Interviewer: The target is an AAA domain-containing protein from Cytophagales.

Its sequence is: MYDEAQELPLVWNKLLDYVQTSMGKRPDVQGMLFLVGVQELGRGNQFFSKEEKQDLMHIAICKVLSFSGYYELEFVDQDGWPHWKNIKKLPFLNILSQETLLKMHIIEYFRQEVLGDDFEQEIGYYPNEL

The starting nanobody is: QVQLVESGGALVQPGGSLRLSCAASGFTLSLVNVRWYRQAPGKEREWVAGMLRIGGFTSYEDSVKGRFTISRDDARNTVYLQMNSLKPEDTAVYYCNVMKGRDYWGQGTQVTVSS

The predicted pose of the binder on its target:
Amino acid sequence: MYDEAQELPLVWNKLLDYVQTSMGKRPDVQGMLFLVGVQELGRGNQFFSKEEKQDLMHIAICKVLSFSGYYELEFVDQDGWPHWKNIKKLPFLNILSQETLLKMHIIEYFRQEVLGDDFEQEIGYYPNEL
Amino acid sequence: QVQLVESGGALVQPGGSLRLSCAASGFTLSLVNVRWYRQAPGKEREWVAGMLRIGGFTSYEDSVKGRFTISRDDARNTVYLQMNSLKPEDTAVYYCNVMKGRDYWGQGTQVTVSS
């Protein structure tokens, strides 16, 4: 995970640039979680109801926070929706710190589940460059 | 070596349809974001549509929403732009583009919509 105080804003903005150039507009945190949810559901680009969008947001949050052990995948139902179990209490965080937690984990999702070893090259961010 | 080759550009009447193709070689197209751009005479190149690697999510510039559809054929390693209800203002050279370490562009394909 990138250091939250010093590198996070740089990496986050590079990741948003990466998405924006192919999406045509710059996503916020909610937009990034939506993209994660769409990938985790695995149904591609389709219409989602208001309730389904809320469910996509939930599965996205569970998936990204699972990297730090807060959630564990329990099962995937017959419609392909993953079901997550909370297994570690989330810390009490103010709104800014909650957003920072999500950003760090969304970045890790793109590193592990989307871009792999090419992450730095694809988003144009190289840690420890002075 | 990474290559992109566009094809399918033509002269069509307003209201007509075309399907552009962008054949990729040297990499797997489903592992990158893919974008379509166009450049009209005397204008800057502008983004038209994109397909994200994440989720296969597609997005379109407002003036083409509902008329253009981006799709991908993984077996042929090819991305398409289906263009329906074409208007004279869609006249441009169309380019496909990927970012794989650096930007790669095809040579472009000319689309001309005239009455």

Designer: All the structures and binding outcomes here come from computation, and none from measurement.

Interviewer: What does the binder mutation Arg53→Leu do in CDR2?

Designer: It scores far below the starting design. Arg53 hydrogen-bonds to the backbone of target Val114 and rests against Val114 and Leu115. With leucine, the binder has no reliable placement. Leucine is greasy enough for those neighbors but has no side-chain donor, so the lost hydrogen bond may matter.

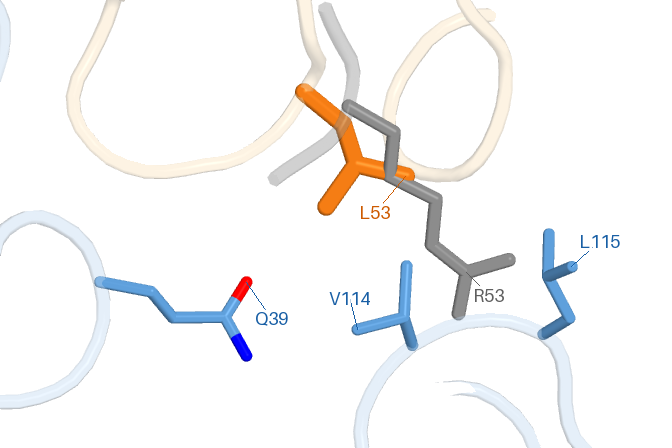
Arg53→Leu overlaid on the earlier pose, with the old side chain gray, the new one orange, and target Gln39, Val114 and Leu115 blue. Dashes in these pictures mark polar contacts in a single prediction; only those that persist from model to model count as bonds in the text.

Interviewer: And Leu52→Ile, one position earlier?

Designer: Predicted affinity is much lower. Leu52 nestles against target Val19, Ser22 and Leu35, all on helices, whereas the isoleucine candidate finds no dependable fit. The two side chains are isomers, which suggests that shape matters here as well as hydrophobicity.

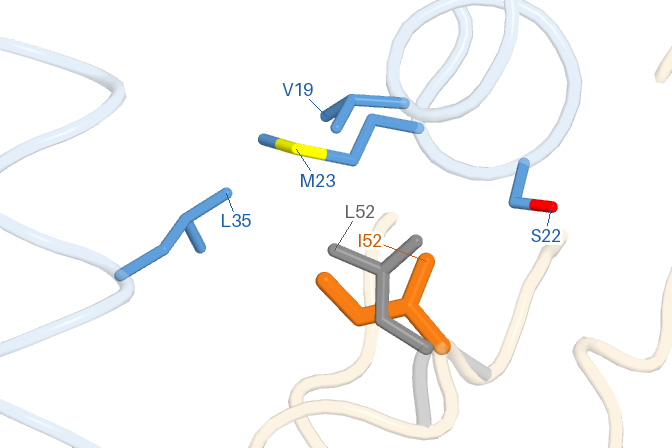
Leu52→Ile beside target Val19, Ser22, Met23 and Leu35.

Interviewer: How does Gly55→Ile fare in the same loop?

Designer: It is predicted to be strongly deleterious. The backbone of Gly55 hydrogen-bonds to target Gln39, and with isoleucine the complex becomes uncertain. A large branched side chain probably crowds a spot where the loop approaches the target closely.

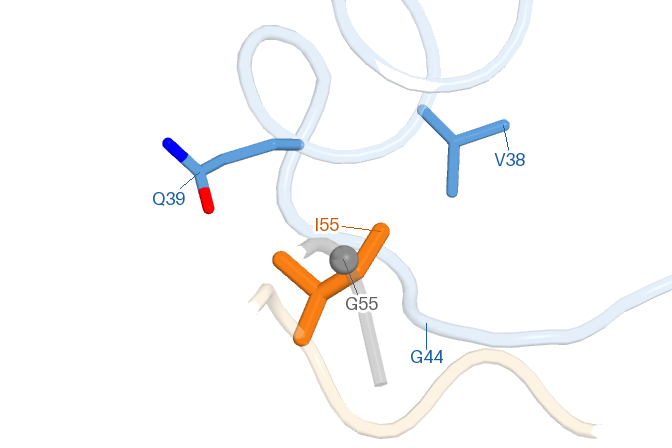
Gly55→Ile overlaid on the earlier pose, with target Val38, Gln39 and Gly44.

Interviewer: What about Arg35→Ile in CDR1?

Designer: That candidate is a far poorer predicted binder. Arg35 hydrogen-bonds to target Thr21 and lies along Thr21 and Ser22. Isoleucine yields no trustworthy arrangement. A short nonpolar side chain seems a poor partner for these small hydroxyl-bearing residues.

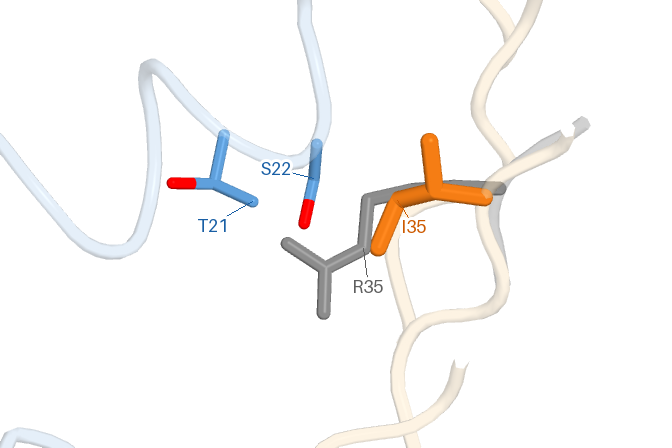
Arg35→Ile next to target Thr21 and Ser22.

Interviewer: What comes of Arg35→Ser + Met51→His + Gly56→Leu + Gly101→Pro, spanning all three CDRs?

Designer: It is inferior by the score. Serine lacks the reach that Arg35 uses to meet target Thr21. In the starting binder, Met51, Gly56 and Gly101 only graze target Ser22, Asn45 and Gln121, respectively. The candidate cannot be placed with confidence, and the blame cannot be assigned to any one mutation.

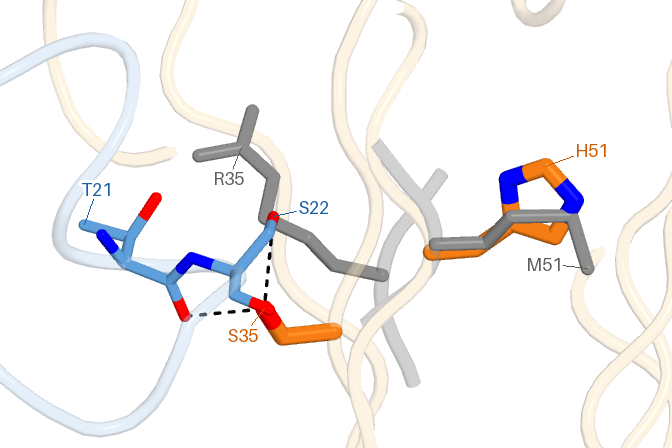
Arg35→Ser and Met51→His with target Thr21 and Ser22.

Interviewer: Back in CDR2, what does Phe57→Gln give?

Designer: Much lower predicted affinity. The Phe57 ring covers a hydrophobic patch formed by target Met23, Phe34 and Leu35. With glutamine, no convincing complex emerges, plausibly because a polar amide is costly to bury against those side chains.

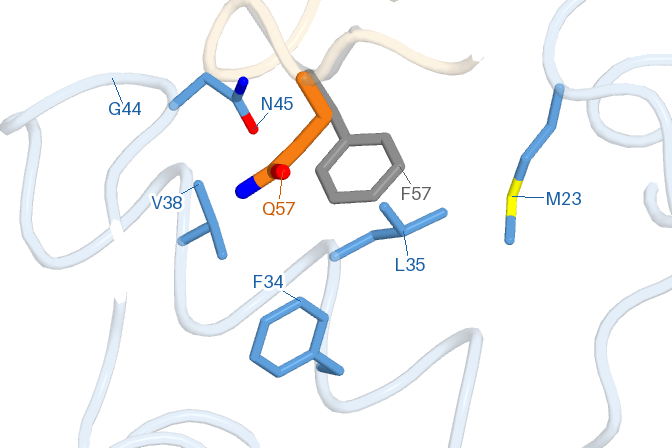
Phe57→Gln overlaid on the earlier pose, near target Met23, Phe34, Leu35 and Val38.

Interviewer: How does Leu52→Tyr compare with the starting design?

Designer: It scores far below it. Leucine's fit against target Val19, Ser22 and Leu35 gives way to an unresolved binding mode. Tyrosine may be too bulky, and since isoleucine also does badly, the site appears to select for leucine's particular outline.

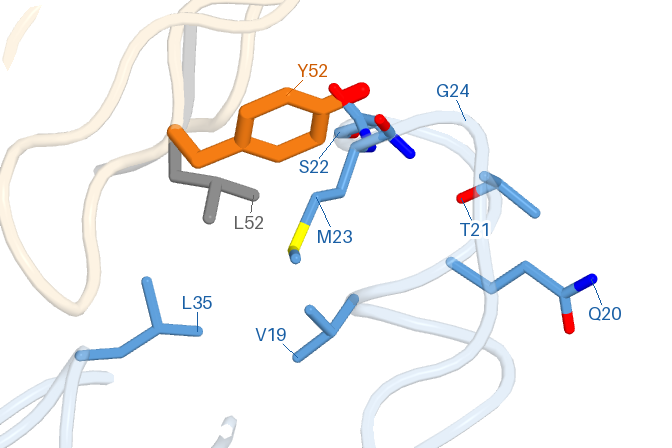
Leu52→Tyr overlaid on the earlier pose, among target Val19, Ser22, Met23 and Leu35.

Interviewer: What happens with Val34→Ile in CDR1?

Designer: It is predicted to be beneficial, and this candidate becomes the current lead. Neither valine nor isoleucine makes lasting contact with the target, so the contacts do not explain the gain. The extra carbon might improve the binder's internal packing between Asn33 and Arg35, but that is conjecture.

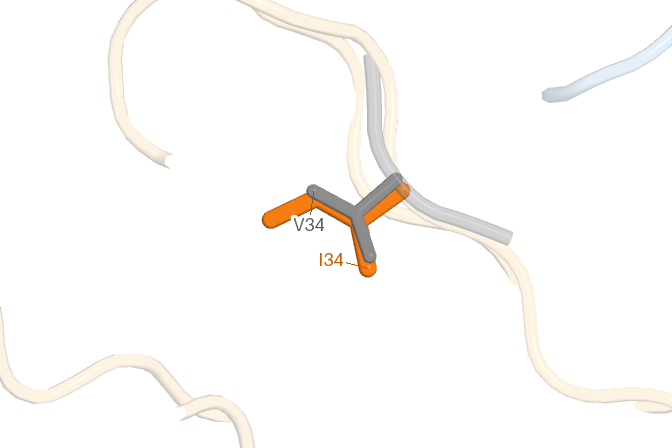
Val34→Ile, with no target residue near enough to draw.

Interviewer: With Ile34 in place, what does Phe57→Met do?

Designer: It makes a better predicted binder and is carried forward. Where phenylalanine meets target Met23, Phe34 and Leu35, methionine meets Leu35 and Val38. Binder Leu52 also trades its contact with target Ser22 for Met23. Methionine is flexible like glutamine but nonpolar, so I infer that this position needs hydrophobic character and can do without a ring.

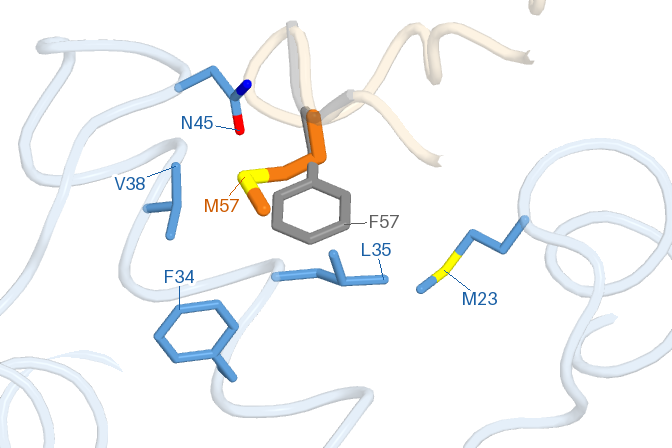
Phe57→Met with target Met23, Phe34, Leu35, Val38 and Asn45.

Interviewer: And Ser30→Arg + Ile34→Met + Met99→Pro + Gly101→Ser, in CDR1 and CDR3?

Designer: By the score, it is far inferior to the current lead. Binder positions 30 and 34 have no stable target contact before or after. Position 99 goes from brushing target Glu122 to brushing Ser22, and the backbone hydrogen bond from Gly101 to target Glu122 disappears.

Elsewhere in the binder, Lys100 gains a salt bridge to Glu122, Arg35 swaps a hydrogen bond with target Ser22 for one to the Thr21 backbone, and framework Trp47 loses its packing against Ser22. The new contacts apparently fail to compensate, though no single mutation is isolated as the cause.

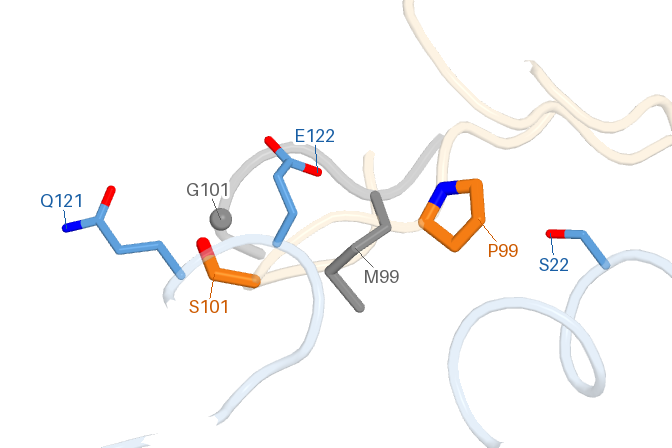
Gly101→Ser and Met99→Pro with target Ser22, Gln121 and Glu122.

Interviewer: What is the prediction for Gly50→Leu, at the start of CDR2?

Designer: It is strongly deleterious in the model. Gly50 makes only glancing contact with target Ser22, and the leucine candidate has no settled position on the target. A light contact need not mean spare room: leucine may collide with the target or with neighboring binder residues.

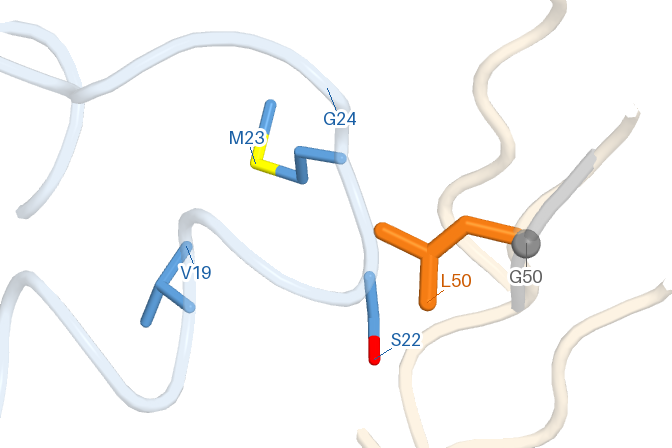
Gly50→Leu overlaid on the earlier pose, with target Val19, Ser22, Met23 and Gly24.

Interviewer: How about Ile54→Gln, in the middle of that loop?

Designer: Predicted affinity is far lower. Ile54 sits among target Leu35, Val36, Gln39, Phe110 and Val114, while glutamine keeps only Val114, and the binder shifts. Binder Leu52 moves from target Val19 to Tyr18, and binder Arg35 and Trp47 lose contacts with Ser22. Arg35 and Arg53 do gain hydrogen bonds to the target backbone at Thr21 and Leu115, respectively. The likely reading is that isoleucine anchors the loop in a largely hydrophobic pocket that disfavors an amide.

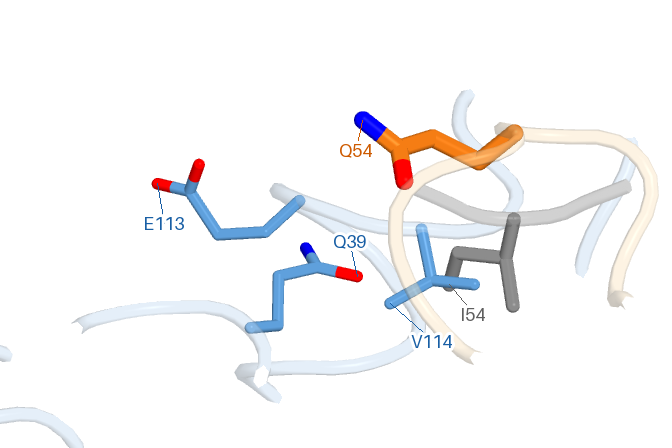
Ile54→Gln with the old binder overlaid on the new pose, beside target Gln39, Glu113 and Val114.

Interviewer: Where does Asn33→Glu + Arg53→Ile + Ile54→Thr + Ser59→Tyr stand?

Designer: It scores far below the current lead. In that lead, Asn33 hydrogen-bonds to target Tyr18, Arg53 to the target backbone at Val114, and Ser59 to the backbone at Met23, while Ile54 fills its pocket. Replacing them all leaves no credible docking. Disturbing polar contacts and the hydrophobic anchor together could explain this, but their shares cannot be separated.

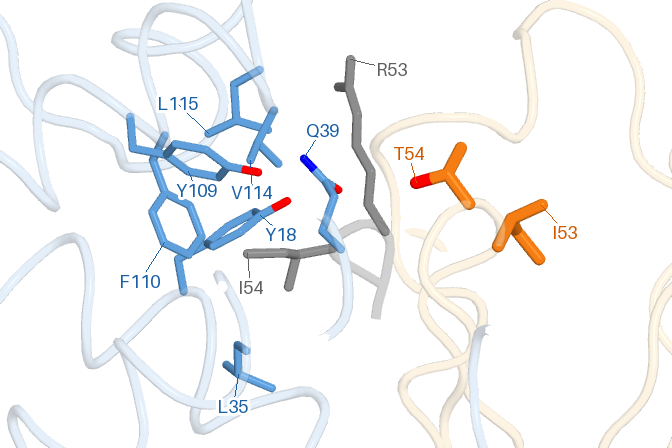
Ile54→Thr and Arg53→Ile overlaid on the earlier pose, near target Leu35, Gln39, Phe110, Val114 and Leu115.

Interviewer: What does Ser59→Asn do by itself, in CDR2?

Designer: It is superior by the score and joins Ile34 and Met57 in the current lead. Like serine, asparagine touches target Met23 and hydrogen-bonds to its backbone. The additions are nearby: binder Trp47 gains a hydrogen bond to the backbone of target Ser22, and binder Met57 reaches target Asn45. The longer polar side chain may preserve the original bond while letting its neighbors settle better.

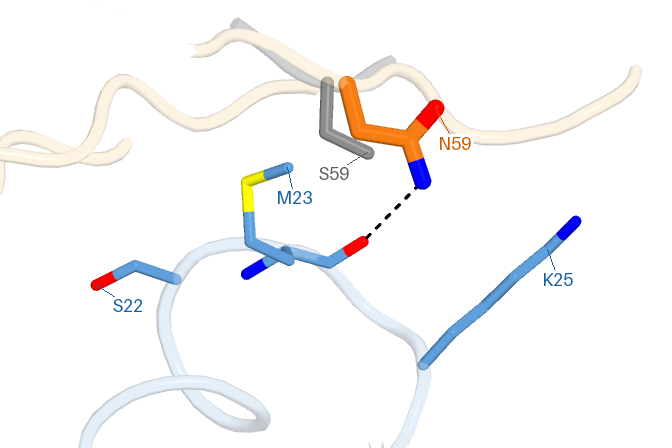
Ser59→Asn with target Ser22, Met23 and Lys25.

Interviewer: And Asn33→Tyr in CDR1?

Designer: That is a much poorer predicted binder. Asn33 now hydrogen-bonds to both the backbone and side chain of target Tyr18, and lies against Tyr18 and Ser22. With tyrosine, the binder's placement is unreliable. A large ring probably cannot reproduce the compact amide's bonds so close to the helix.

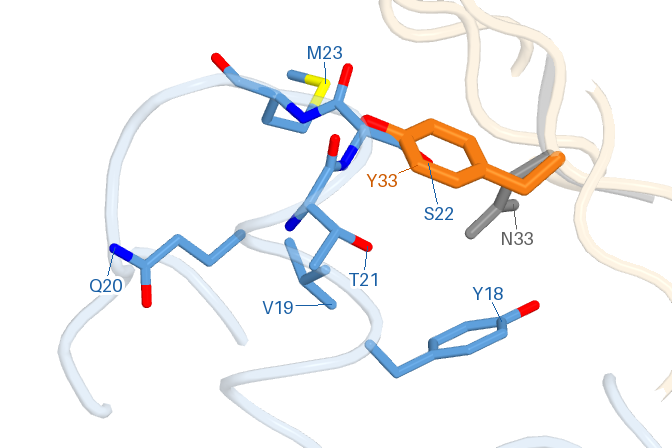
Asn33→Tyr overlaid on the earlier pose, along target Tyr18 through Met23.

Interviewer: What follows from Leu52→Val?

Designer: It is predicted to be highly deleterious. Leu52 bridges target Val19, Met23 and Leu35 in the current lead, and valine gives no well-defined complex. Valine is shorter and, like isoleucine, branches next to the backbone. Taken with tyrosine, this points to a need for leucine's reach and branching without extra bulk.

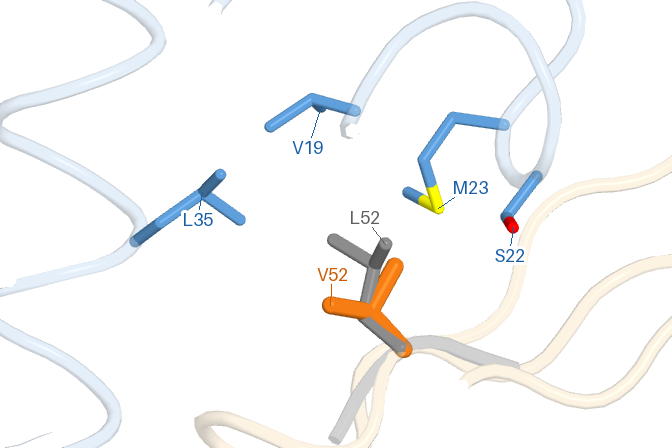
Leu52→Val overlaid on the earlier pose, with target Val19, Ser22, Met23 and Leu35.

Interviewer: How does Leu31→Lys + Gly55→Ala + Gly56→Ala + Met99→Lys fare across the three CDRs?

Designer: Predicted affinity is higher, and all four enter the current lead. Ala55 keeps the backbone hydrogen bond to target Gln39 and adds packing against Val38 and Gln39, so a methyl group seems to fit where isoleucine does not. Binder Arg53 also gains a salt bridge with target Asp118.

As before, binder position 31 makes no persistent contact, while positions 56 and 99 only skim target Asn45 and Glu122, respectively. The new packing and salt bridge are plausible contributors, but the credit belongs to the set.

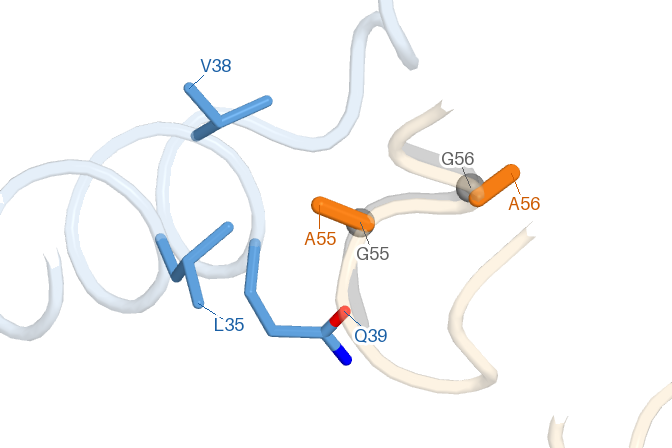
Gly55→Ala and Gly56→Ala with target Leu35, Val38 and Gln39.

Interviewer: What about Gly50→Pro?

Designer: It scores far below the current lead. Gly50 lightly touches target Ser22 and Met23, and with proline no clear binding mode is predicted. Proline adds bulk, restricts the backbone and removes its amide hydrogen. Since leucine also fares badly, glycine's small size or conformational freedom may be needed.

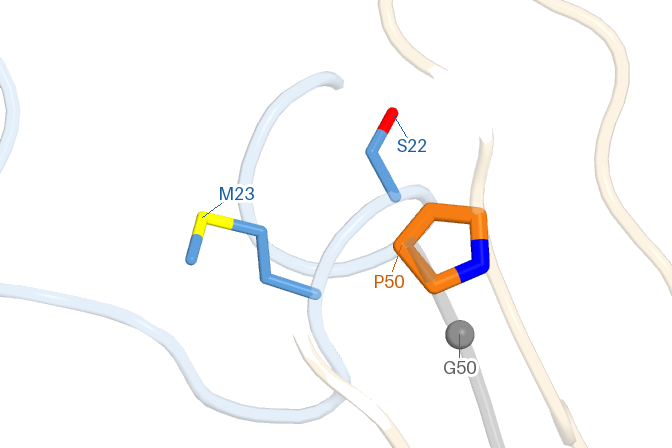
Gly50→Pro beside target Ser22 and Met23.

Interviewer: Which design is best overall?

Designer: The one carrying Leu31→Lys + Val34→Ile + Gly55→Ala + Gly56→Ala + Phe57→Met + Ser59→Asn + Met99→Lys. It scores far above the start, and its interface is predicted with confidence.

Its sequence is: QVQLVESGGALVQPGGSLRLSCAASGFTLSKVNIRWYRQAPGKEREWVAGMLRIAAMTNYEDSVKGRFTISRDDARNTVYLQMNSLKPEDTAVYYCNVKKGRDYWGQGTQVTVSS

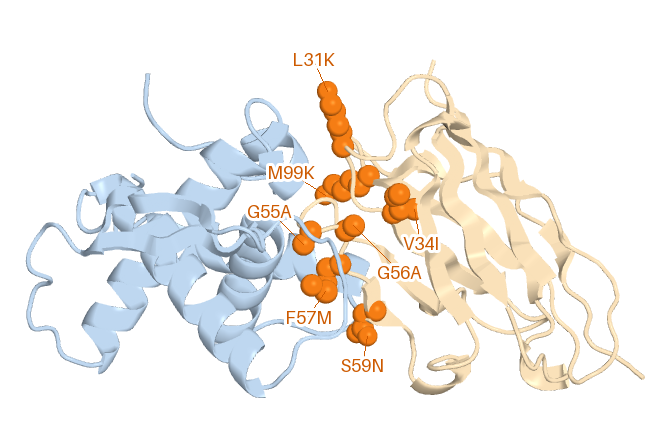
The whole final complex, with the target pale blue, the binder pale orange, and side chains that differ from the start as orange spheres.

Interviewer: So what does this target want from a binder?

Designer: The predictions favor a closely fitted hydrophobic center in CDR2, gathered around target Leu35. That means leucine at binder position 52 against target Val19 and Met23, isoleucine at 54 reaching target Phe110 and Val114, and a nonpolar residue at 57, preferably methionine, against target Phe34 and Val38.

Around that center, they favor polar partners: binder Asn33 for target Tyr18, Arg35 for target Thr21 and Ser22, Arg53 for the target's Val114 backbone and Asp118, and Asn59 for its Met23 backbone. Binder Trp47, Thr58 and the Gly101 backbone add hydrogen bonds to target Ser22, Asn45 and Glu122, respectively. Isoleucine is favored at binder position 34, glycine at 50, and a small residue at 55.

They disfavor glutamine at binder positions 54 and 57, reshaping Leu52, bulky side chains at 33, 50 or 55, and aliphatic replacements for Arg35 or Arg53.